# Side-chain replacements in a minibinder against a YhcG N-terminal domain-containing protein

The target, a bacterial YhcG N-terminal domain-containing protein: MAKRTTPAENTVYNNIRTVLVTARQKVYSAVNSAMVEAYWEIGRQIMEAQENQRAEYGTGLIKYLSERLTKEFGKGFTVTNLKYMRQFYSVFPIGHTLCDQLSWSHYRLLIRIENEPRREFYLKECVECNWSVRQLERQITSFFYERLLATRQEGKESVKHQKSSHRKEADGRK

The 65-residue starting binder: DALERLRELMKVLMKALDPEEAEKLSKMYEQFEKEIEGLSPKEQAPKIFQFMMKLQEFLDEAKDN

Predicted structure:
């Protein structure tokens, strides 16, 4: 008599599958943490150096670092990218908890959002929905946050009109 | 020590990815190992950093698929 798969066998399979998926997520988190923390620290070093010795460094520090770091470490240390690292530290200073679910590419998109409530919304949605970098970019460029706020405003206006009509009818009775 | 940790991460990742993505990553990793062969730890550091950058980009793209 041929055996069918049992509920217990399916449970073991699902448990093992979860173990494997969890192991993959741990590697993703480790890679993200290593890179994001390094870029945050580079940004901190640049910011503090410029604050402590402003006249000596001016705009030349980032150019100098770009040339030296590119020569030693290769691609990824353009003037533009170093400015993003400085901005990253400025947006998420000491005491902020960085999310290990987000890569540098995620953070690079988020730090360009100047309005803090907008930035916080996209950060939270990205983590909760597990958005890829491409998905995050699409949501930002399609103004998802603003569309959500507009829907809530339309709801409030609808309630106001309903309330106004109700009062007018009541007054007309007497 | 950084290199040893990277090698351990790669072992886990190769087992956890789909076969197509694992093959792509294996080729990247083999090239990286060739690039660091015979280098001192000081010479390896920039190569390790560059590989970590490529790895993060690869994982970001794999998430889209």
């Amino acid at each position: 008599m041929a055996k069918r798969t049992t509920p217990a066998e399916n449970t073991v399979y699902n448990n093992i599958r979860t173990v494997l998926v969890t192991a993959r997520q741990k590697v993703y988190s480790a890679v993200n943490s290593a890179m994001v923390e390094a870029y945050w620290e580079i940004g901190r070093q640049i910011m503090e150096a410029q604050e402590n010795q402003r006249a000596e460094y001016g705009t030349g520090l980032i150019k100098y670092l770009s040339e030296r770091l590119t020569k030693e470490f290769g691609k990824g240390f353009t003037v533009t990218n170093l400015k993003y690292m400085r901005q990253f530290y400025s947006v998420f200073p000491i005491g902020h908890t960085l999310c290990d679910q987000l890569s540098w590419s995620h953070y690079r998109l988020l730090i360009r959002i100047e309005n803090e409530p907008r930035r916080e919304f996209y950060l939270k949605e990205c983590v909760e929905c597990n958005w890829s970098v491409r998905q995050l970019e699409r949501q930002i460029t399609s103004f998802f946050y603003e569309r959500l706020l507009a829907t809530r405003q339309e709801g409030k206006e609808s309630v106001k009109h309903q309330k106004s009509s109700h009062r007018k009818e009541a007054d007309g009775r007497k | 020590d950084a290199l040893e940790r990277l090698r351990e991460l790669m072992k886990v990742l190769m087992k956890a990815l789909d076969p197509e993505e694992a093959e792509k990553l294996s080729k990247m990793y083999e090239q990286f190992e060739k690039e660091i062969e015979g280098l001192s730890p000081k010479e390896q550091a920039p190569k390790i950093f560059q590989f970590m950058m490529k790895l993060q980009e690869f994982l970001d793209e794999a998430k889209d698929n």

The site runs along a largely hydrophobic target helix bearing A23, R24, V27, Y28, V31, M35 and Y39. Target residues 72–77 lie at one end, and a more polar patch around S103 and N130–R134 lies alongside. The binder meets this surface with helices 1 and 3.

All structures and binding effects here come from prediction rather than measurement. Each mutant is built on, and compared with, the best design so far, called the parent.

## M52Q

Does M52Q make the binder hold the target more tightly or more loosely? Far more loosely, the prediction says. Binder M52 lies against target V31 and M35, whereas the mutant cannot be placed reliably. A polar amide probably suits this greasy patch poorly.

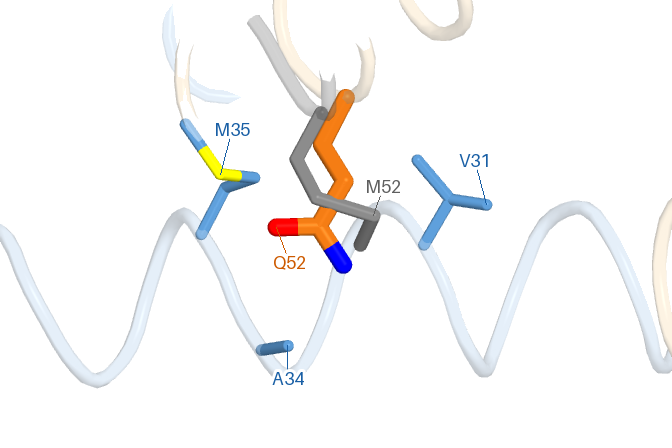
M52Q beside target V31, A34 and M35, with the old side chain gray, the new one orange and target residues blue. The close-ups each come from a single predicted structure, whose polar contacts are dashed; the text counts only contacts that most of the models share.

## D64Y

Is D64Y an improvement or a regression? A predicted regression. Binder D64 hydrogen-bonds to target S132 and forms a salt bridge with R134. Tyrosine only rests against S132, suggesting that a ring is a poor substitute for these polar links.

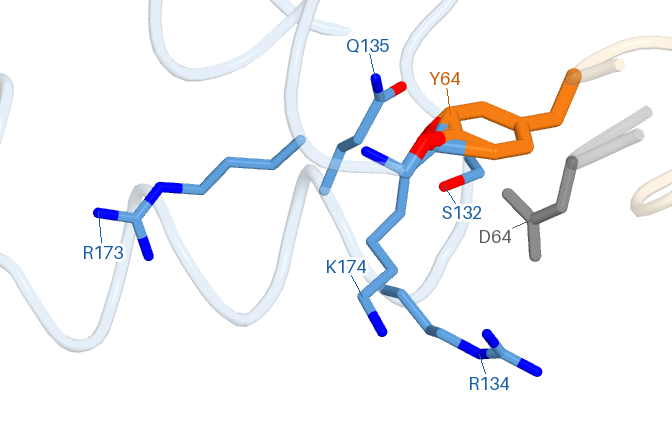
D64Y near target S132, R134 and Q135.

## L9R

What does L9R do to binding strength? Predicted strength increases, and this mutant becomes the parent. Leucine touches target V27 and A30, arginine only V27, and binder D64 loses its salt bridge. These contacts do not explain the gain.

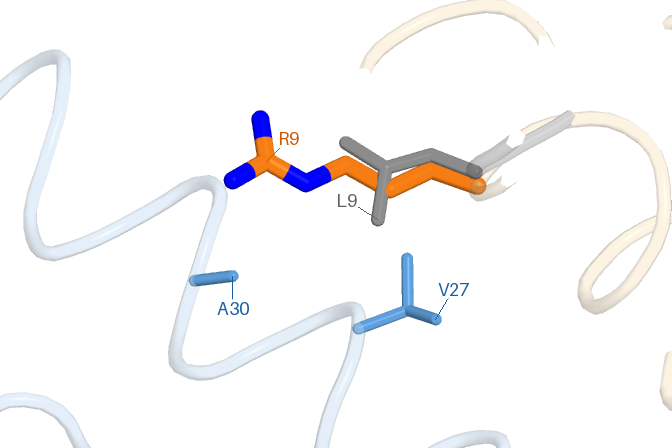
L9R with target V27 and A30.

## K54E

How does K54E change binding? It leaves modelled binding about as is, and the parent stays. Neither side chain keeps in touch with the target, which is probably why reversing the charge matters little.

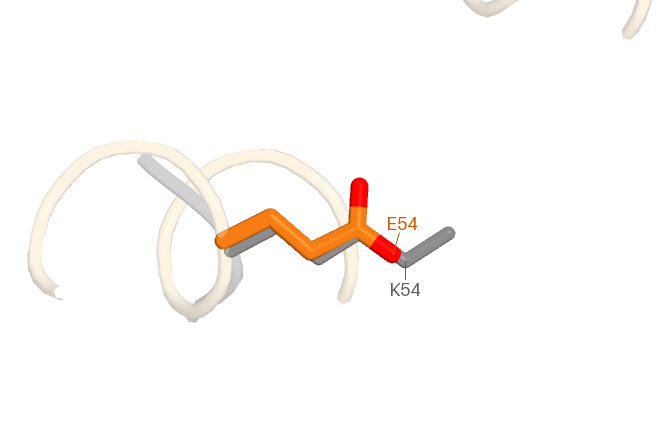
K54E, with no target residue near enough to draw.

## M53V

Is the effect of M53V favourable or unfavourable? Unfavourable: predicted binding suffers. Both side chains touch target M35, and binder Q50 and D60 even gain hydrogen bonds, so the contacts give no clear cause. Short, branched valine may suit the helix less well.

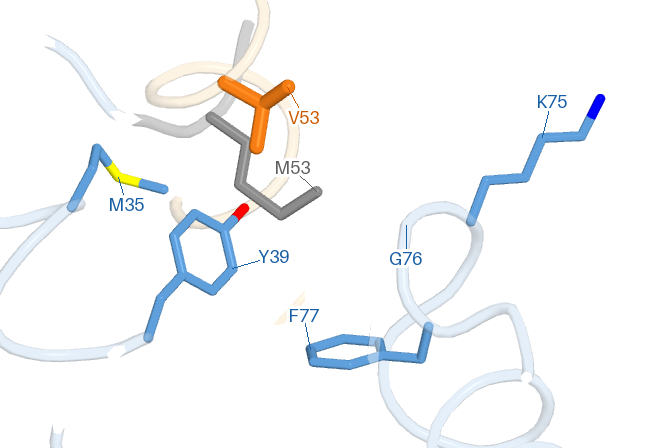
M53V among target M35, Y39 and F77.

## A16T+M53Q+L59I

Does A16T+M53Q+L59I bind more tightly or more loosely than the parent? More tightly in the model, so all three replacements carry forward.

Binder T16 keeps alanine's contact with target R24, adds a backbone hydrogen bond to it and reaches L20. Binder Q53 trades contact with target M35 for hydrogen bonds to Y39 and the K75 backbone, while I59 covers target Y28 and V31 as leucine does. The new polar links may help, but no replacement can be credited alone.

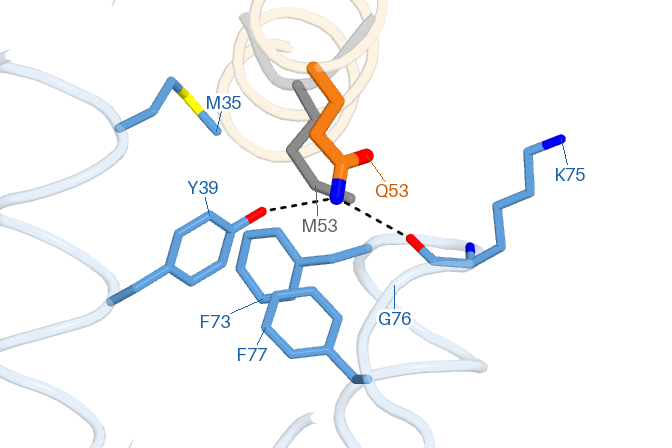
M53Q with target M35, Y39 and K75.

## Y29A

Does Y29A mark an improvement or a regression? A regression in predicted binding. Binder position 29, in helix 2, has no lasting target contact with either side chain. The tyrosine may instead support the binder's own fold.

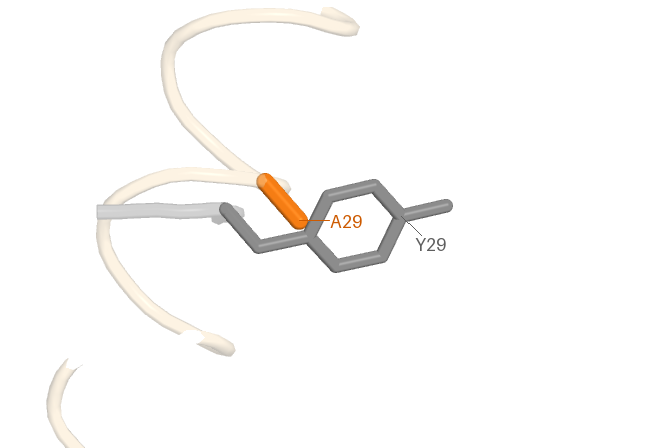
Y29A, with no target residue within drawing range.

## L13S+T16A+K63E

What is the impact of L13S+T16A+K63E? Computed binding strength falls steeply, and no dependable complex emerges. In the parent, binder L13 touches target V27 and Y28, T16 meets L20 and R24, and K63 lies against N130 and S132. Losing leucine's hydrophobic surface is one plausible cause among several.

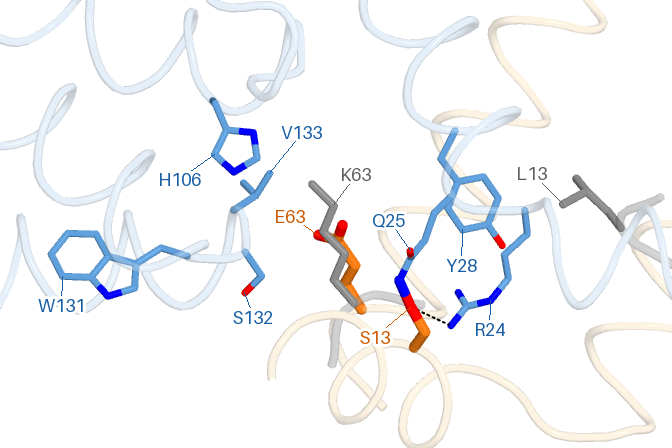
K63E and L13S, with target R24, Y28, W131 and S132.

## F49R

How does F49R alter binding? It severely erodes predicted binding. Binder F49 nestles among target M35, Y39, F73 and F77, while the mutant's position on the target is uncertain. This hydrophobic, aromatic pocket probably cannot accommodate a charge.

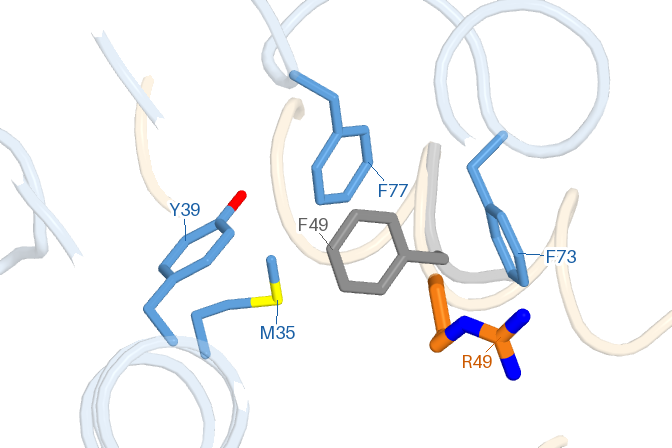
F49R laid onto the parent's pose, among target M35, Y39, F73 and F77.

## T16Q+Q50Y+M52F

What effect does T16Q+Q50Y+M52F have? A strongly unfavourable one in the prediction, with no trustworthy binding arrangement. The parent's T16 meets target L20 and R24, its Q50 hydrogen-bonds to the F73 backbone, and its M52 touches V31 and M35. All three side chains grow, so crowding is possible.

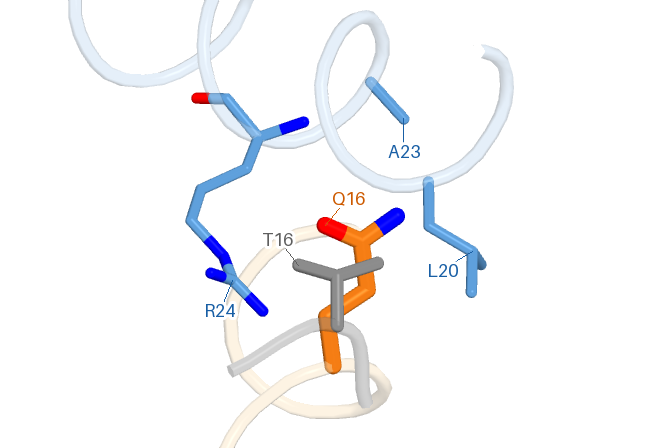
T16Q near target L20, A23 and R24.

## V12M+T16I+K63L

Is binding tighter or looser with V12M+T16I+K63L? Much looser, as modelled. Binder M12 only grazes target A23 and V27, where valine sits snugly. Binder I16 still touches target R24 but loses the hydrogen bond and L20, and L63 meets target Y28 instead of N130 and S132. A poorer seat for helix 1 may be responsible, though the replacements are not separated.

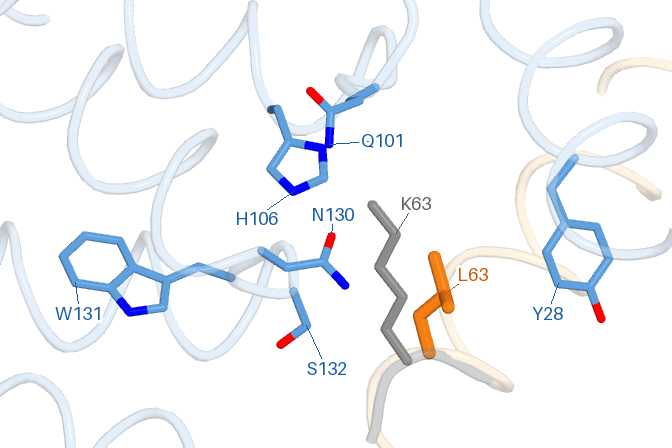
K63L with target Y28, N130 and S132.

## L13F

Is L13F a step forward or back? A large predicted step back. Phenylalanine keeps leucine's contacts with target V27 and Y28 and adds R24. However, binder R9 loses target V27, and V12 loses both A23 and V27. The ring seems to lever its neighbours away.

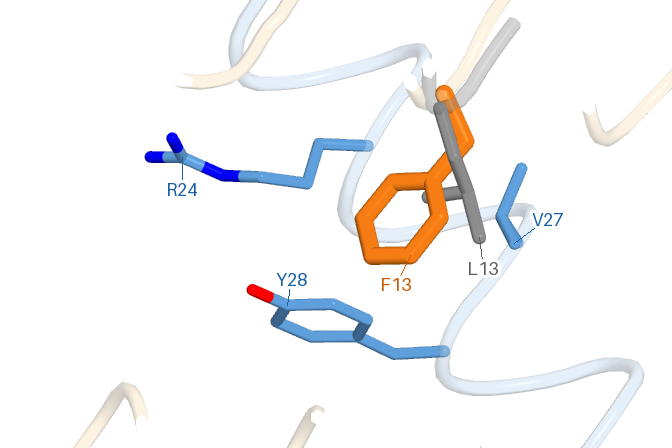
L13F against target R24, V27 and Y28.

## L13W

What happens to binding strength with L13W? It drops sharply in the model. Tryptophan also reaches target R24, V27 and Y28, and binder V12 again loses A23 and V27. Both aromatic mutants suggest that this spot has room for leucine but little more.

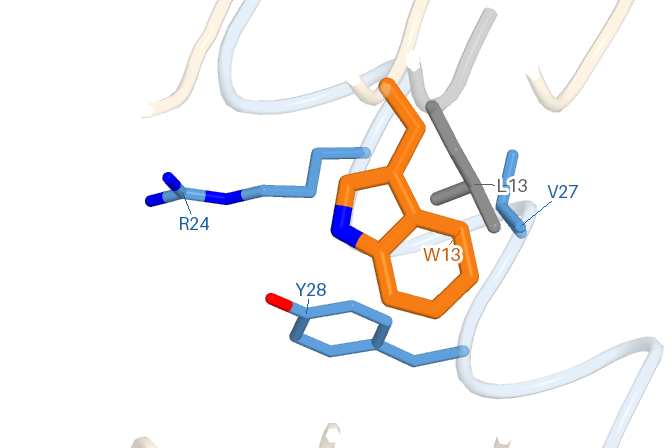
L13W beside target R24, V27 and Y28.

## K63I

How does K63I affect binding? Predicted binding is about unchanged, so the parent remains. Isoleucine exchanges lysine's contacts with target N130 and S132 for Y28. Binder Q56 switches its hydrogen bond from target N32 to S103, D60 gains one to S105, and M52 loses M35. The gains and losses may cancel.

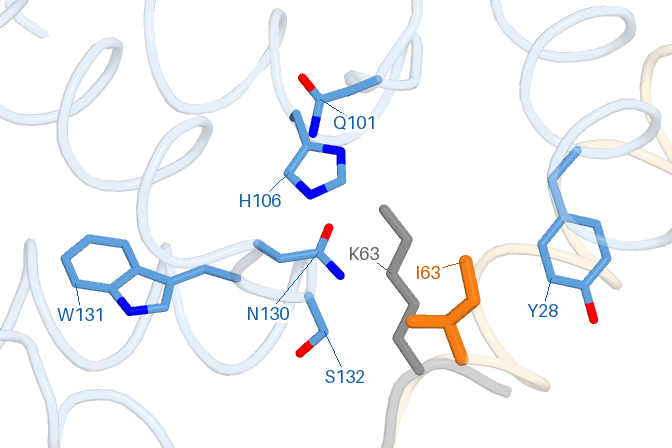
K63I near target Y28, N130 and S132.

## T16Q+Q53L+D60W

Does T16Q+Q53L+D60W help or harm? Modelled binding suffers badly, and the complex becomes uncertain. Leucine cannot make binder Q53's hydrogen bonds to target Y39 and K75. Tryptophan replaces the compact D60, which bonds to the target V133 backbone, and glutamine replaces T16 beside target L20 and R24. Any of these could contribute.

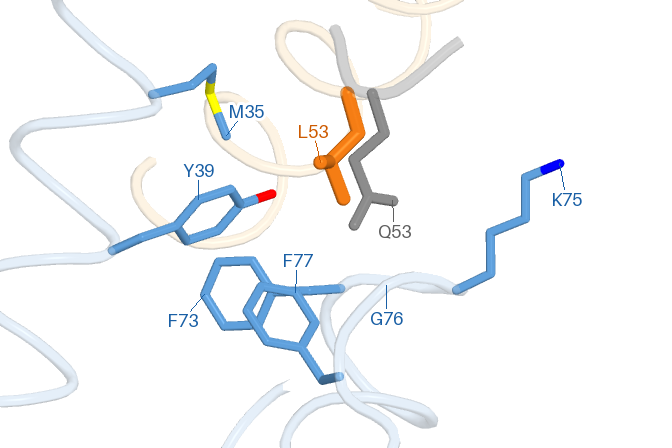
Q53L with target M35, Y39 and K75.

## Q56S

Does Q56S tighten or loosen binding? It is predicted to tighten it, giving a new parent. Binder Q56 hydrogen-bonds to target N32 and touches M35 and S103, whereas serine merely brushes these and V31. Binder D60 gains a hydrogen bond to target S105, so the smaller side chain may let helix 3 settle better.

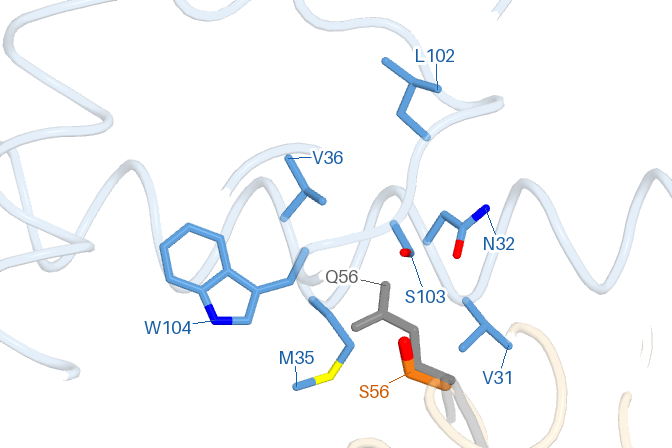
Q56S among target V31, N32, M35 and S103.

## M52L+L55P+K63R

Is M52L+L55P+K63R better or worse than the parent? Far worse by prediction, with no reliable placement on the target. The parent's M52 and L55 both touch target V31, and its K63 touches S132. Proline tends to break helices, making L55P the likeliest suspect, though it is not tested alone.

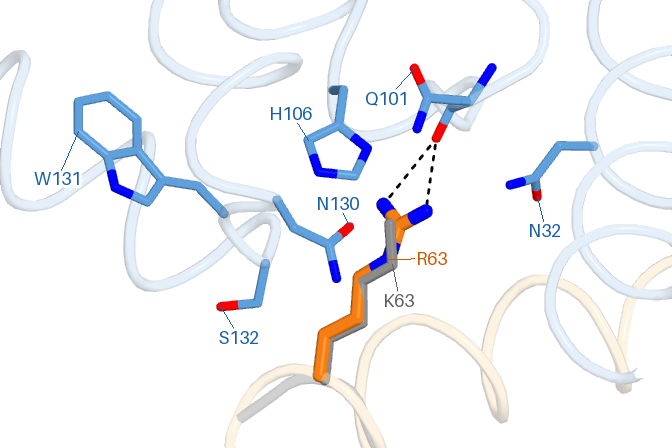
K63R with target N130, W131 and S132.

## L6V+A62V+K63R

What does L6V+A62V+K63R do to binding strength? Computed strength rises, and this mutant becomes the parent. Binder position 6 stays clear of the target, and position 62 only skims target Y28, before and after.

Binder R63 keeps lysine's contact with target S132, adds Y28, and hydrogen-bonds to N130 and the backbones of N130 and W131. Binder D64 gains a bond to the target R134 backbone. Arginine's reach and hydrogen-bond donors plausibly help, but the gain belongs to the trio.

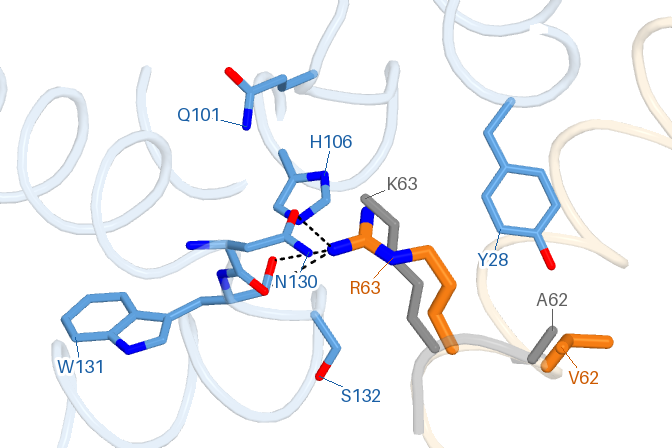
K63R and A62V, with target Y28, N130, W131 and S132.

## L55A+I59L+D64S

How does L55A+I59L+D64S change binding? It greatly erodes predicted binding. Binder A55 no longer reaches target V31, while L59 retains Y28 and V31. Binder S64 touches target R134 but lacks aspartate's hydrogen bonds to S132, V133 and R134, and R63 loses its bond to the N130 backbone. Both the hydrophobic and the polar losses may count.

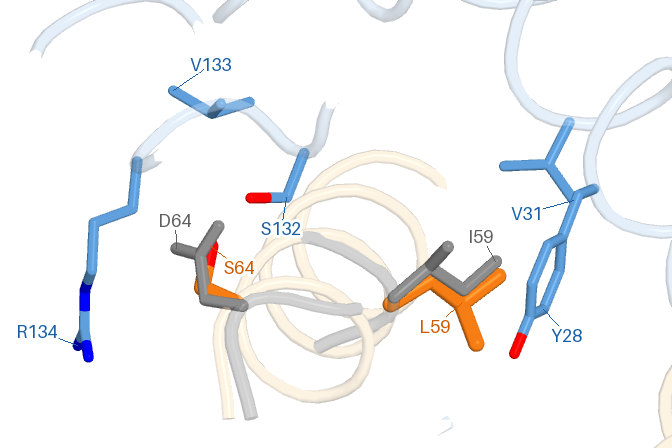
D64S and I59L, with target Y28, V31, S132 and R134.

## The final design

The best design carries L6V+L9R+A16T+M53Q+Q56S+L59I+A62V+K63R. It is predicted to bind far better than the start, with a confidently modelled interface.

Its sequence: DALERVRERMKVLMKTLDPEEAEKLSKMYEQFEKEIEGLSPKEQAPKIFQFMQKLSEFIDEVRDN

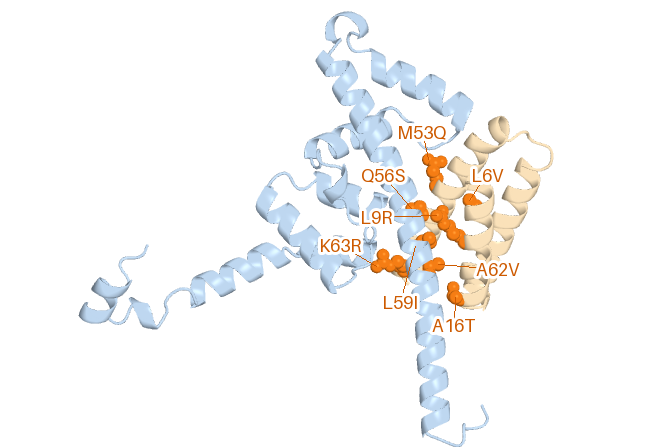
The final complex, with the target pale blue, the binder pale orange and side chains that differ from the start as orange spheres.

## What this target wants from a binder

The predictions favor a closely fitted hydrophobic core. Binder F49 fills the aromatic pocket, M52, L55 and I59 cover target V31, and V12 and L13 sit against target V27. Single replacements argue against charge at 49, a polar amide at 52 and aromatic bulk at 13.

Around that core, the favored design uses polar side chains. Binder T16 meets target R24, Q50 the F73 backbone and Q53 the Y39 side chain. Binder D60, R63 and D64 hydrogen-bond across target S103, S105 and N130–R134. Support for T16, Q53, I59 and R63 comes from combined replacements, and position 63 also tolerates isoleucine.

The predictions also prefer arginine at binder position 9 and a small serine at 56, and they tolerate either charge at 54. They disfavor valine at 53, tyrosine at 64 and alanine in place of binder Y29, even though it makes no lasting target contact. Proline within helix 3 is probably best avoided too.